Nanobody mutations against a Streptomyces cold shock domain-containing protein

The target is a cold shock domain-containing protein from Streptomyces: MPNTRTTSGTVLWRSPRGEFGLITPDGDGQPDLFVHRCDMATEPGAGQPAEGDAVVYELCDSARGPWARNVRKRD

The starting nanobody, numbered sequentially rather than by an antibody scheme: QVQLQESGGGLVQPGGSLRLSCIASGRTSSLEVMGWFRQVPGKERTFVSGIYLSDDDTYYVNSVKGRFTISRDRAKNTVYLQMNSLKPEDTAVYYCAALSGLYNRAYWGQGTQVTVSS

Every structure and outcome here is a computer prediction of the interface, not a lab measurement.

For the binder in complex with the target, the L99S mutant is predicted to reduce affinity. Leu99, in CDR3, rests against the target's Trp13, Leu22 and Phe34, a hydrophobic patch on its strands. With serine there, the nanobody has no reliable placement, so new contacts cannot be read. A small polar side chain probably leaves this patch poorly covered. The starting sequence remains the working design.

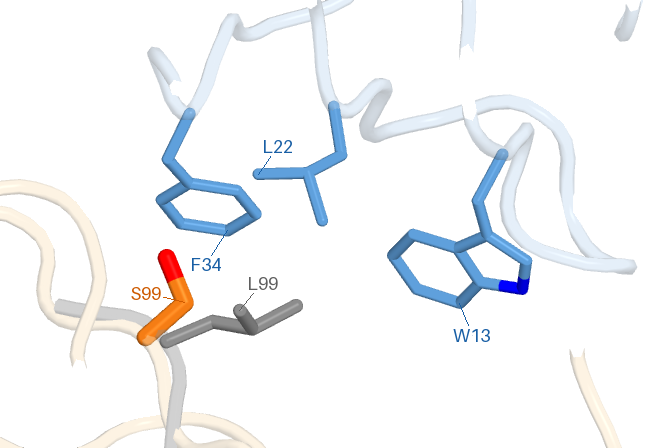
L99S laid onto the earlier pose near Trp13, Leu22 and Phe34, with the old side chain gray, the new one orange and target residues blue. Each close-up shows one of several predicted models, with close polar atoms joined by dashes; a bond that most other predictions lack is treated as absent in the text.

Next is V33I, in CDR1. Predicted outcome: a gain of affinity. Both valine and isoleucine contact the target's Phe20, and the extra carbon may fill the space beside that ring better. Other contacts rearrange too. The binder's Leu99 now reaches Phe20, its Phe37 trades the target's Leu12 for Leu22, its Tyr52 trades Phe20 for Pro16, and its Tyr59 leaves Trp13. V33I joins the working design.

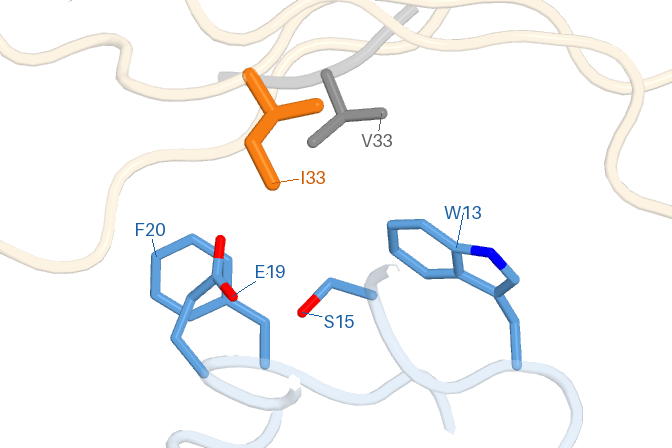
V33I with the target's Trp13, Ser15, Glu19 and Phe20.

Think of L99Y as a large downgrade to predicted binding. In the working design, Leu99 touches the target's Trp13, Phe20 and Phe34. Tyrosine keeps the phenylalanines but loses Trp13. A flat ring tipped with a hydroxyl apparently cannot settle among these aromatics the way leucine does, so Leu99 stays.

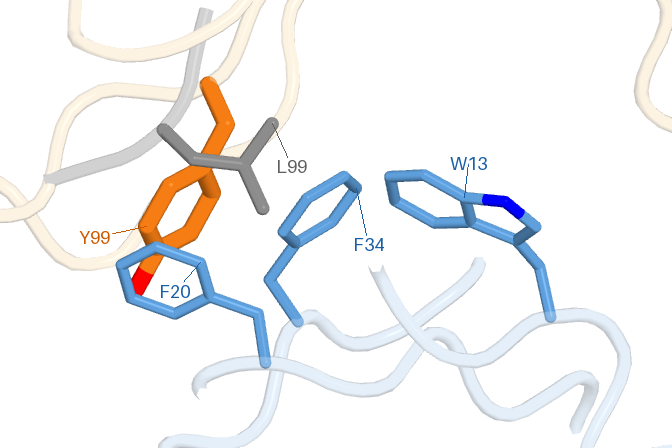
L99Y with the target's Trp13, Phe20 and Phe34.

In the complex, the CDR3 mutant R105F is expected to lower affinity. Arg105 hydrogen-bonds to the backbone of the target's Arg64, in a loop. Phenylalanine has no side-chain donor and only grazes the target's Asp32, Leu33, Phe34 and Arg64. The binder's Tyr52 also loses its packing against Glu19, and its Asn104 against Phe34. The mutation is dropped.

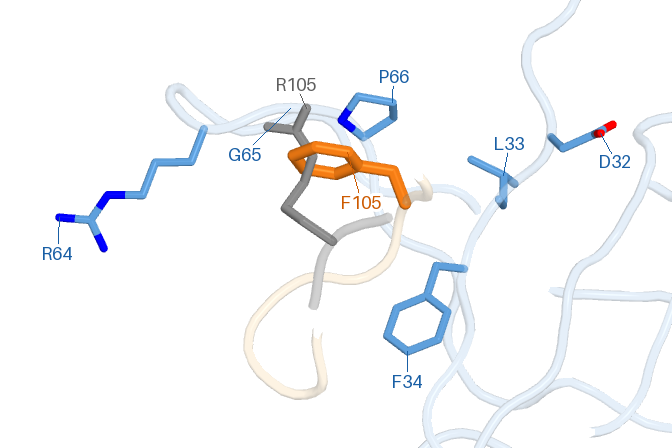
R105F with the target's Asp32, Leu33, Phe34 and Arg64 through Pro66.

At the same position comes R105Q. Predicted outcome: essentially no change in affinity. Glutamine keeps the hydrogen bond to the backbone of the target's Arg64 and also lies against that residue. This suggests that a long, flexible donor is enough and the positive charge is dispensable. With no clear gain, the working design keeps arginine.

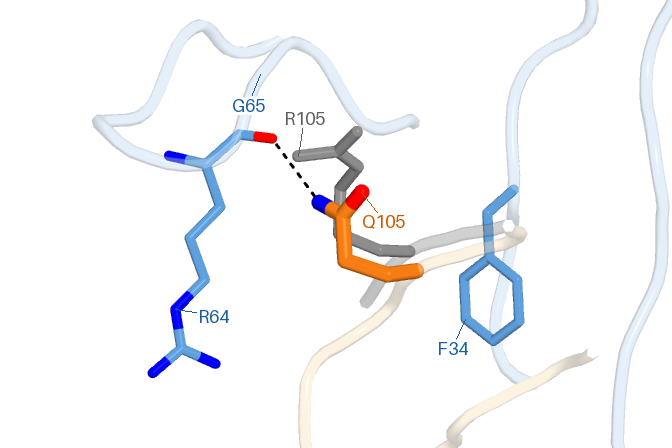
R105Q with the target's Phe34, Arg64 and Gly65.

Think of R27S as a neutral mutation for predicted binding. Neither arginine nor serine at this CDR1 position makes a lasting contact with the target, which probably explains why losing both bulk and charge matters so little. It is not carried forward.

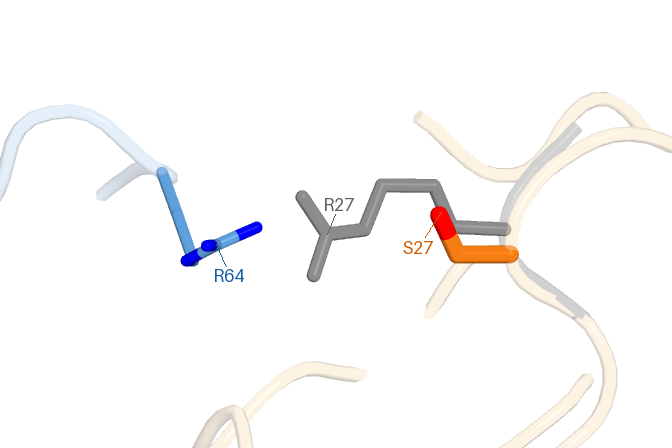
R27S with the target's Arg64.

With the target bound, the Y103L mutant is modelled as affinity-neutral. Tyr103, in CDR3, lies against the target's Arg64, whereas leucine only brushes it. An aromatic ring is a natural partner for arginine, but this pairing seems to add little here. Tyrosine stays.

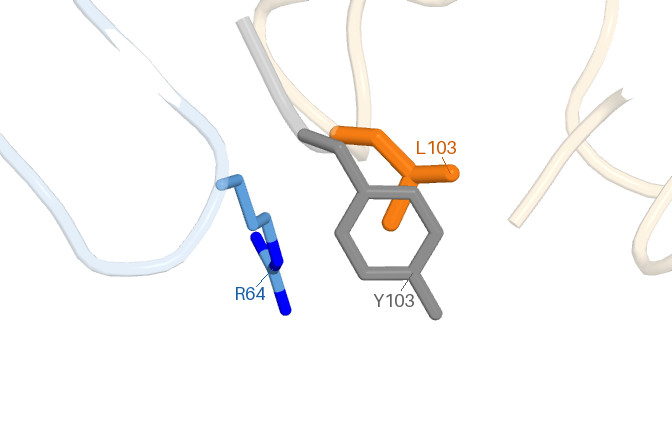
Y103L with the target's Arg64.

Now take A106T, also in CDR3. Predicted outcome: a large loss of affinity. Ala106 makes only light contact with the target's Leu22 and Phe34, yet threonine leaves the complex without a dependable pose. One plausible reading is that this part of CDR3 lies too close to the target to accept a larger side chain. Alanine is kept.

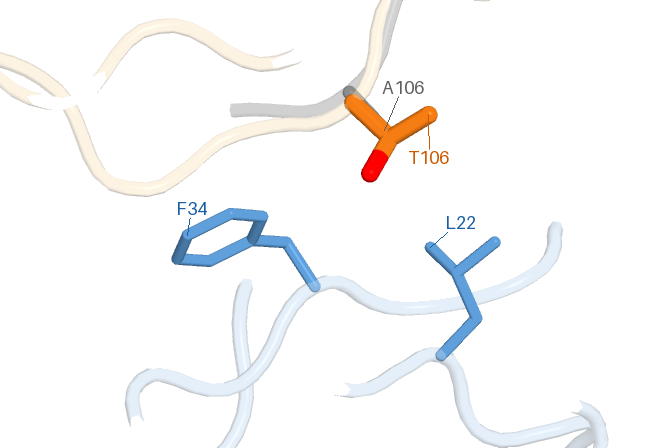
A106T laid onto the earlier pose, with the target's Leu22 and Phe34.

Think of D57N as making little difference to predicted binding. Asp57, in CDR2, forms a salt bridge with the target's Arg17, which the uncharged asparagine hardly touches. Salt bridges near solvent often repay little more than the cost of shedding water, and that may be the case here. The working design is unchanged.

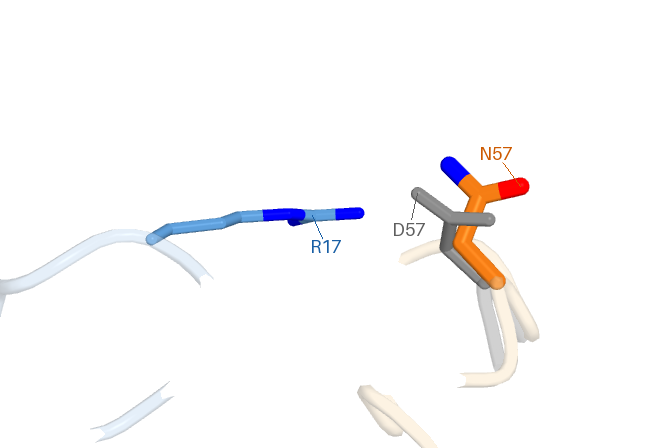
D57N with the target's Arg17.

For the bound nanobody, the R105N mutant is predicted to reduce affinity sharply. Arginine's hydrogen bond to the backbone of the target's Arg64 disappears, and asparagine just skims Phe34 and Pro66. Elsewhere, the binder's Ile33 picks up Trp13 and its Leu99 moves from Phe20 to Leu22. Asparagine has glutamine's amide on a chain one carbon shorter, so reach is the likely problem. Arg105 stays.

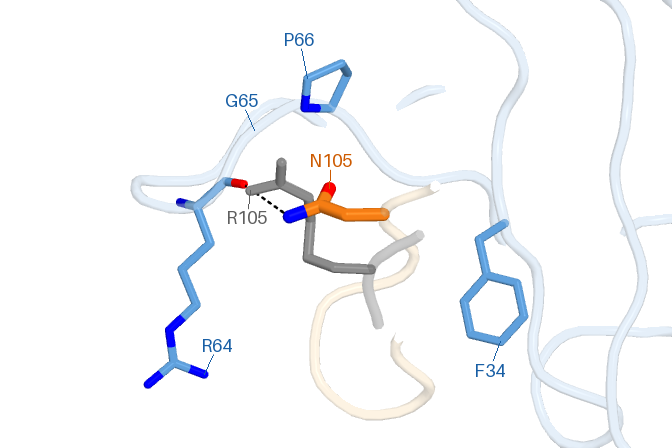
R105N with the target's Phe34, Arg64, Gly65 and Pro66.

Next is Y103Q. Predicted outcome: about the same affinity. Glutamine lies against the target's Arg64 just as tyrosine does. Together with the leucine mutant, this suggests that the working design does not need a ring at this position. The mutation is not adopted.

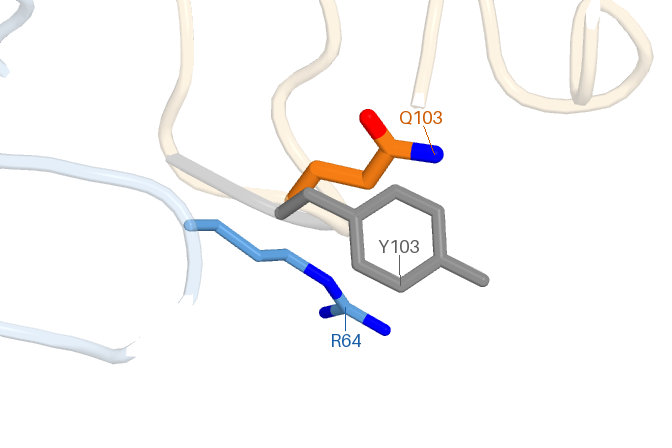
Y103Q with the target's Arg64.

Think of S100T as a downgrade to predicted binding. At this CDR3 position, serine and threonine both make only glancing contact with the target's Phe34. The visible difference is next door, where the binder's Leu99 gives up Phe20 for Leu22. The added methyl may nudge the loop, though the contacts do not settle the cause. Serine is retained.

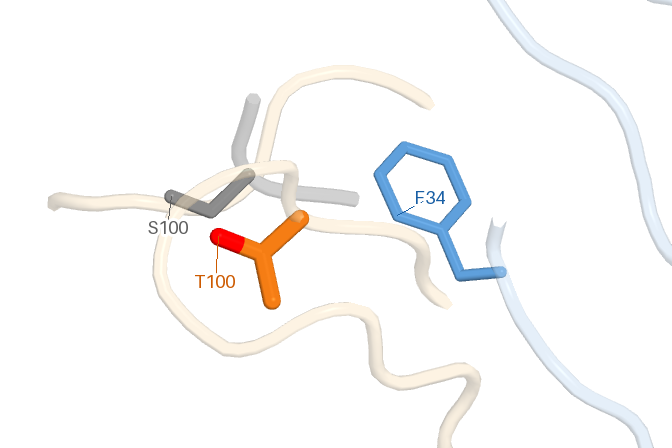
S100T with the target's Phe34.

In complex with the target, the CDR2 mutant Y52V is predicted to enhance affinity greatly. Tyr52 leans on the target's loop at Pro16, Arg17 and Glu19, hydrogen-bonding to Glu19 and the Arg17 backbone. Valine gives all that up, contacts Phe20 instead, and the pose shifts. The binder's Glu32 moves from Phe20 to Phe34 and hydrogen-bonds to His36, while its Ile33 gains Trp13. Its Asp55 loses a salt bridge to Arg17, and its Leu99 leaves Phe20.

The bulky tyrosine may have been holding the nanobody back from a better seat on the aromatic strands, despite its own hydrogen bonds. Y52V joins V33I in the working design.

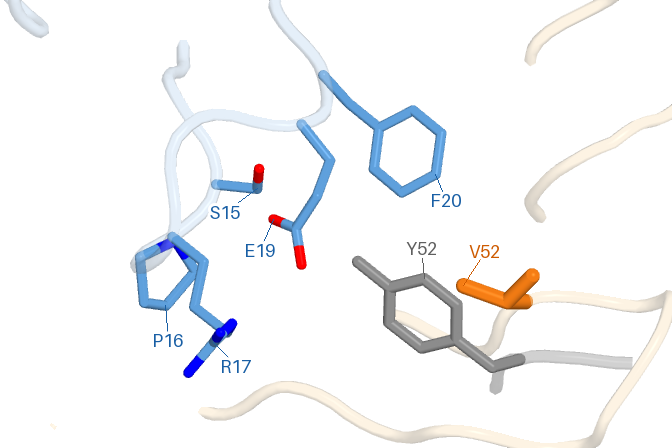
Y52V with the target's Ser15, Pro16, Arg17, Glu19 and Phe20.

Then comes Y59V, also in CDR2. Predicted outcome: a large loss of affinity. Tyr59 now spans the target's Ser15, Pro16 and Phe20 and hydrogen-bonds to Glu19. Valine reaches only Pro16. The binder's Val52 also loses Phe20, and its Phe37 loses Leu12. The ring and hydroxyl appear to anchor this side of the shifted interface, so Tyr59 stays.

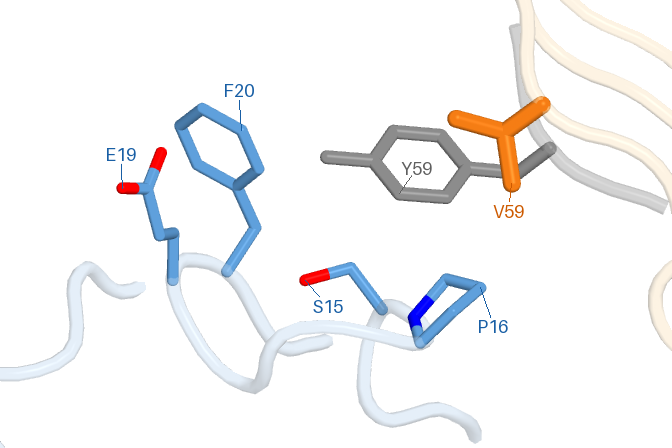
Y59V with the target's Ser15, Pro16, Glu19 and Phe20.

Think of L99I as a major downgrade to predicted binding. Leu99 sits against the target's Trp13, Leu22 and Phe34, and isoleucine misses Trp13. The binder's Ile33 loses Trp13 too, and its Glu32 loses both Phe34 and the hydrogen bond to His36. Since these side chains are isomers, the site seems to want leucine's shape as well as its hydrophobicity. Leucine is kept.

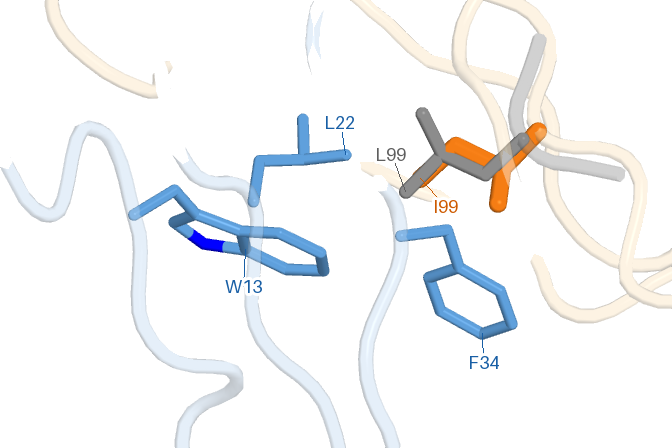
L99I with the target's Trp13, Leu22 and Phe34.

For the complex, the Y103D mutant is computed to be affinity-reducing. Tyrosine's packing against the target's Arg64 gives way to faint contact with Arg64 and Pro66, and the binder's Asn104 comes away from Trp67. Although the charges are opposite, no salt bridge appears, perhaps because aspartate is too short. The mutation is left out.

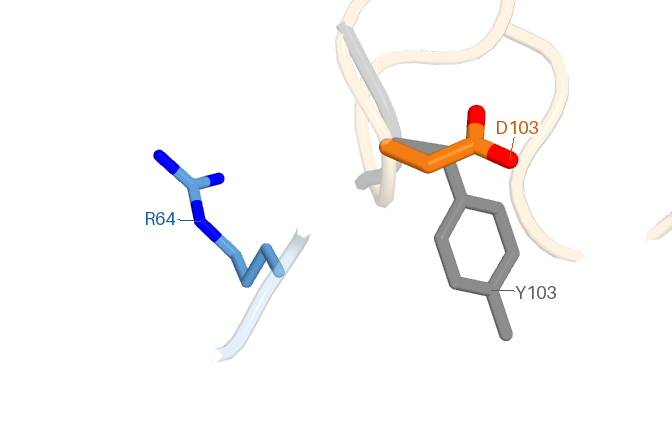
Y103D with the target's Arg64.

Next is L102Y, in CDR3. Predicted outcome: no appreciable change in affinity. Leucine and tyrosine both rest on the target's Arg64. That flexible loop residue can presumably accommodate either, and the ring finds no new partner. The working design keeps leucine.

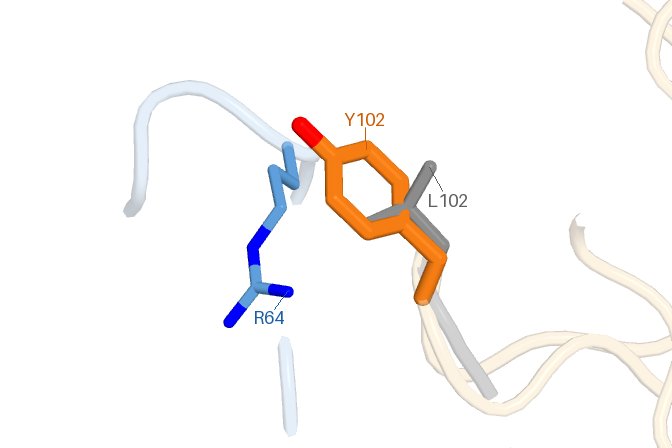
L102Y with the target's Arg64.

Think of Y103I as a steep downgrade to predicted binding. Isoleucine contacts the target's Arg64 as tyrosine does, so the local contact does not explain it. Farther away, the binder's Tyr59 loses Ser15 and its Ala106 loses Leu22. Branching close to the backbone might strain CDR3, but the tolerated leucine and glutamine were tested before Y52V, so the comparison is imperfect. Tyr103 stays.

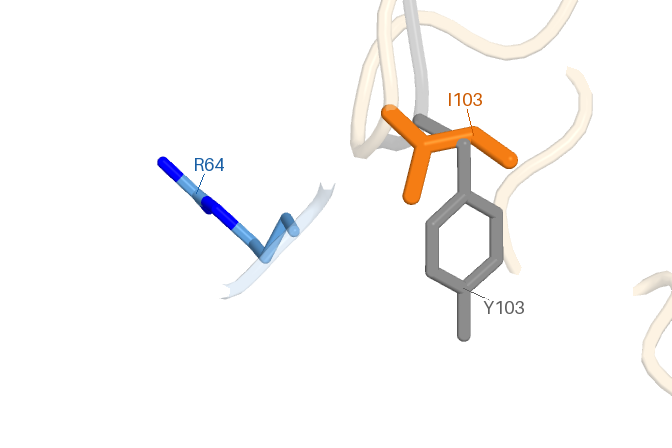
Y103I with the target's Arg64.

With the target bound, the A106L mutant is predicted to weaken affinity. Ala106 now sits against the target's Leu22, and its backbone hydrogen-bonds to the backbone of the target's Asp32. With leucine the nanobody takes a different pose, in which this residue contacts the target's Leu33, Phe34 and Trp67 and makes a backbone hydrogen bond to Arg64. As with threonine, the likely trouble is a lack of room in the existing pose. Alanine remains.

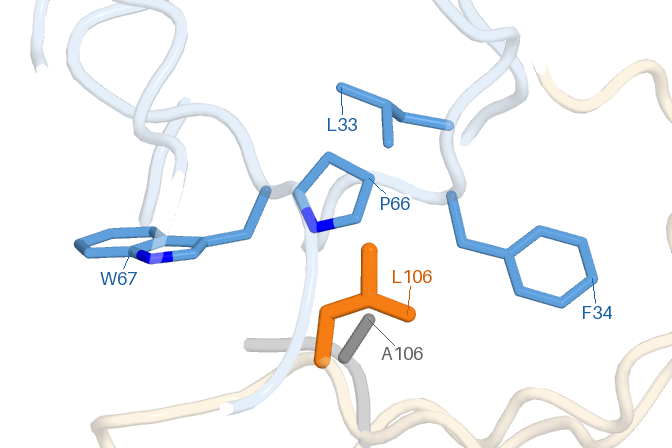
A106L, with the old binder laid onto the new pose, near the target's Leu33, Phe34, Pro66 and Trp67.

The best design overall is V33I+Y52V, with a confidently modelled interface and much better predicted binding than the start: QVQLQESGGGLVQPGGSLRLSCIASGRTSSLEIMGWFRQVPGKERTFVSGIVLSDDDTYYVNSVKGRFTISRDRAKNTVYLQMNSLKPEDTAVYYCAALSGLYNRAYWGQGTQVTVSS

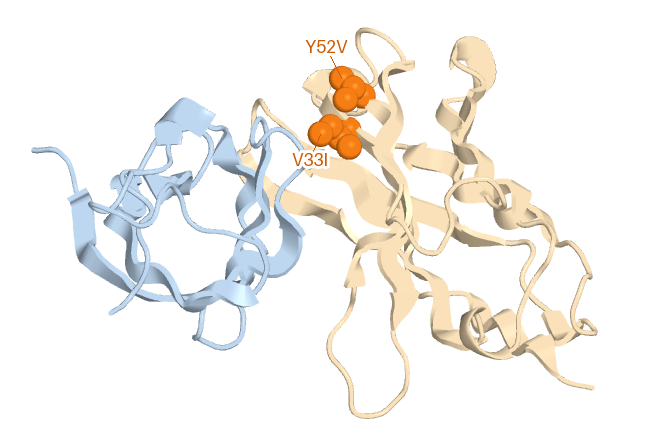
The final complex, with the target pale blue, the binder pale orange and the side chains changed by V33I+Y52V as orange spheres.

The predictions favor a binder that covers the target's Trp13, Phe20, Leu22 and Phe34 with well-fitted hydrophobic side chains. That means isoleucine at binder position 33, a compact valine at 52 and leucine at 99, where serine, tyrosine and isoleucine all fare worse. The framework residues Phe37, Phe47 and Trp108 extend this cover over the target's Leu12, Trp13 and Leu22, though they were not varied.

Around that core, the models favor tyrosine at binder position 59, reaching the target's Glu19, and a small alanine at 106. The backbones of the binder's Asn104 and Ala106 pair with those of the target's Phe34 and Asp32, and the binder's Glu32 hydrogen-bonds to His36. Position 105 did best with a long polar side chain, arginine or glutamine, although that was tested before the pose shifted and Arg105 ends up against the target's Pro31.

Binder positions 27, 57 and 102 tolerate the changes tried, while 103 is only partly forgiving. The predictions argue against tyrosine at 52, valine at 59, threonine at 100, aspartate or isoleucine at 103, phenylalanine or asparagine at 105, and added bulk at 106. Overall, they favor a close fit on the target's aromatic strands over polar contacts to its Arg17.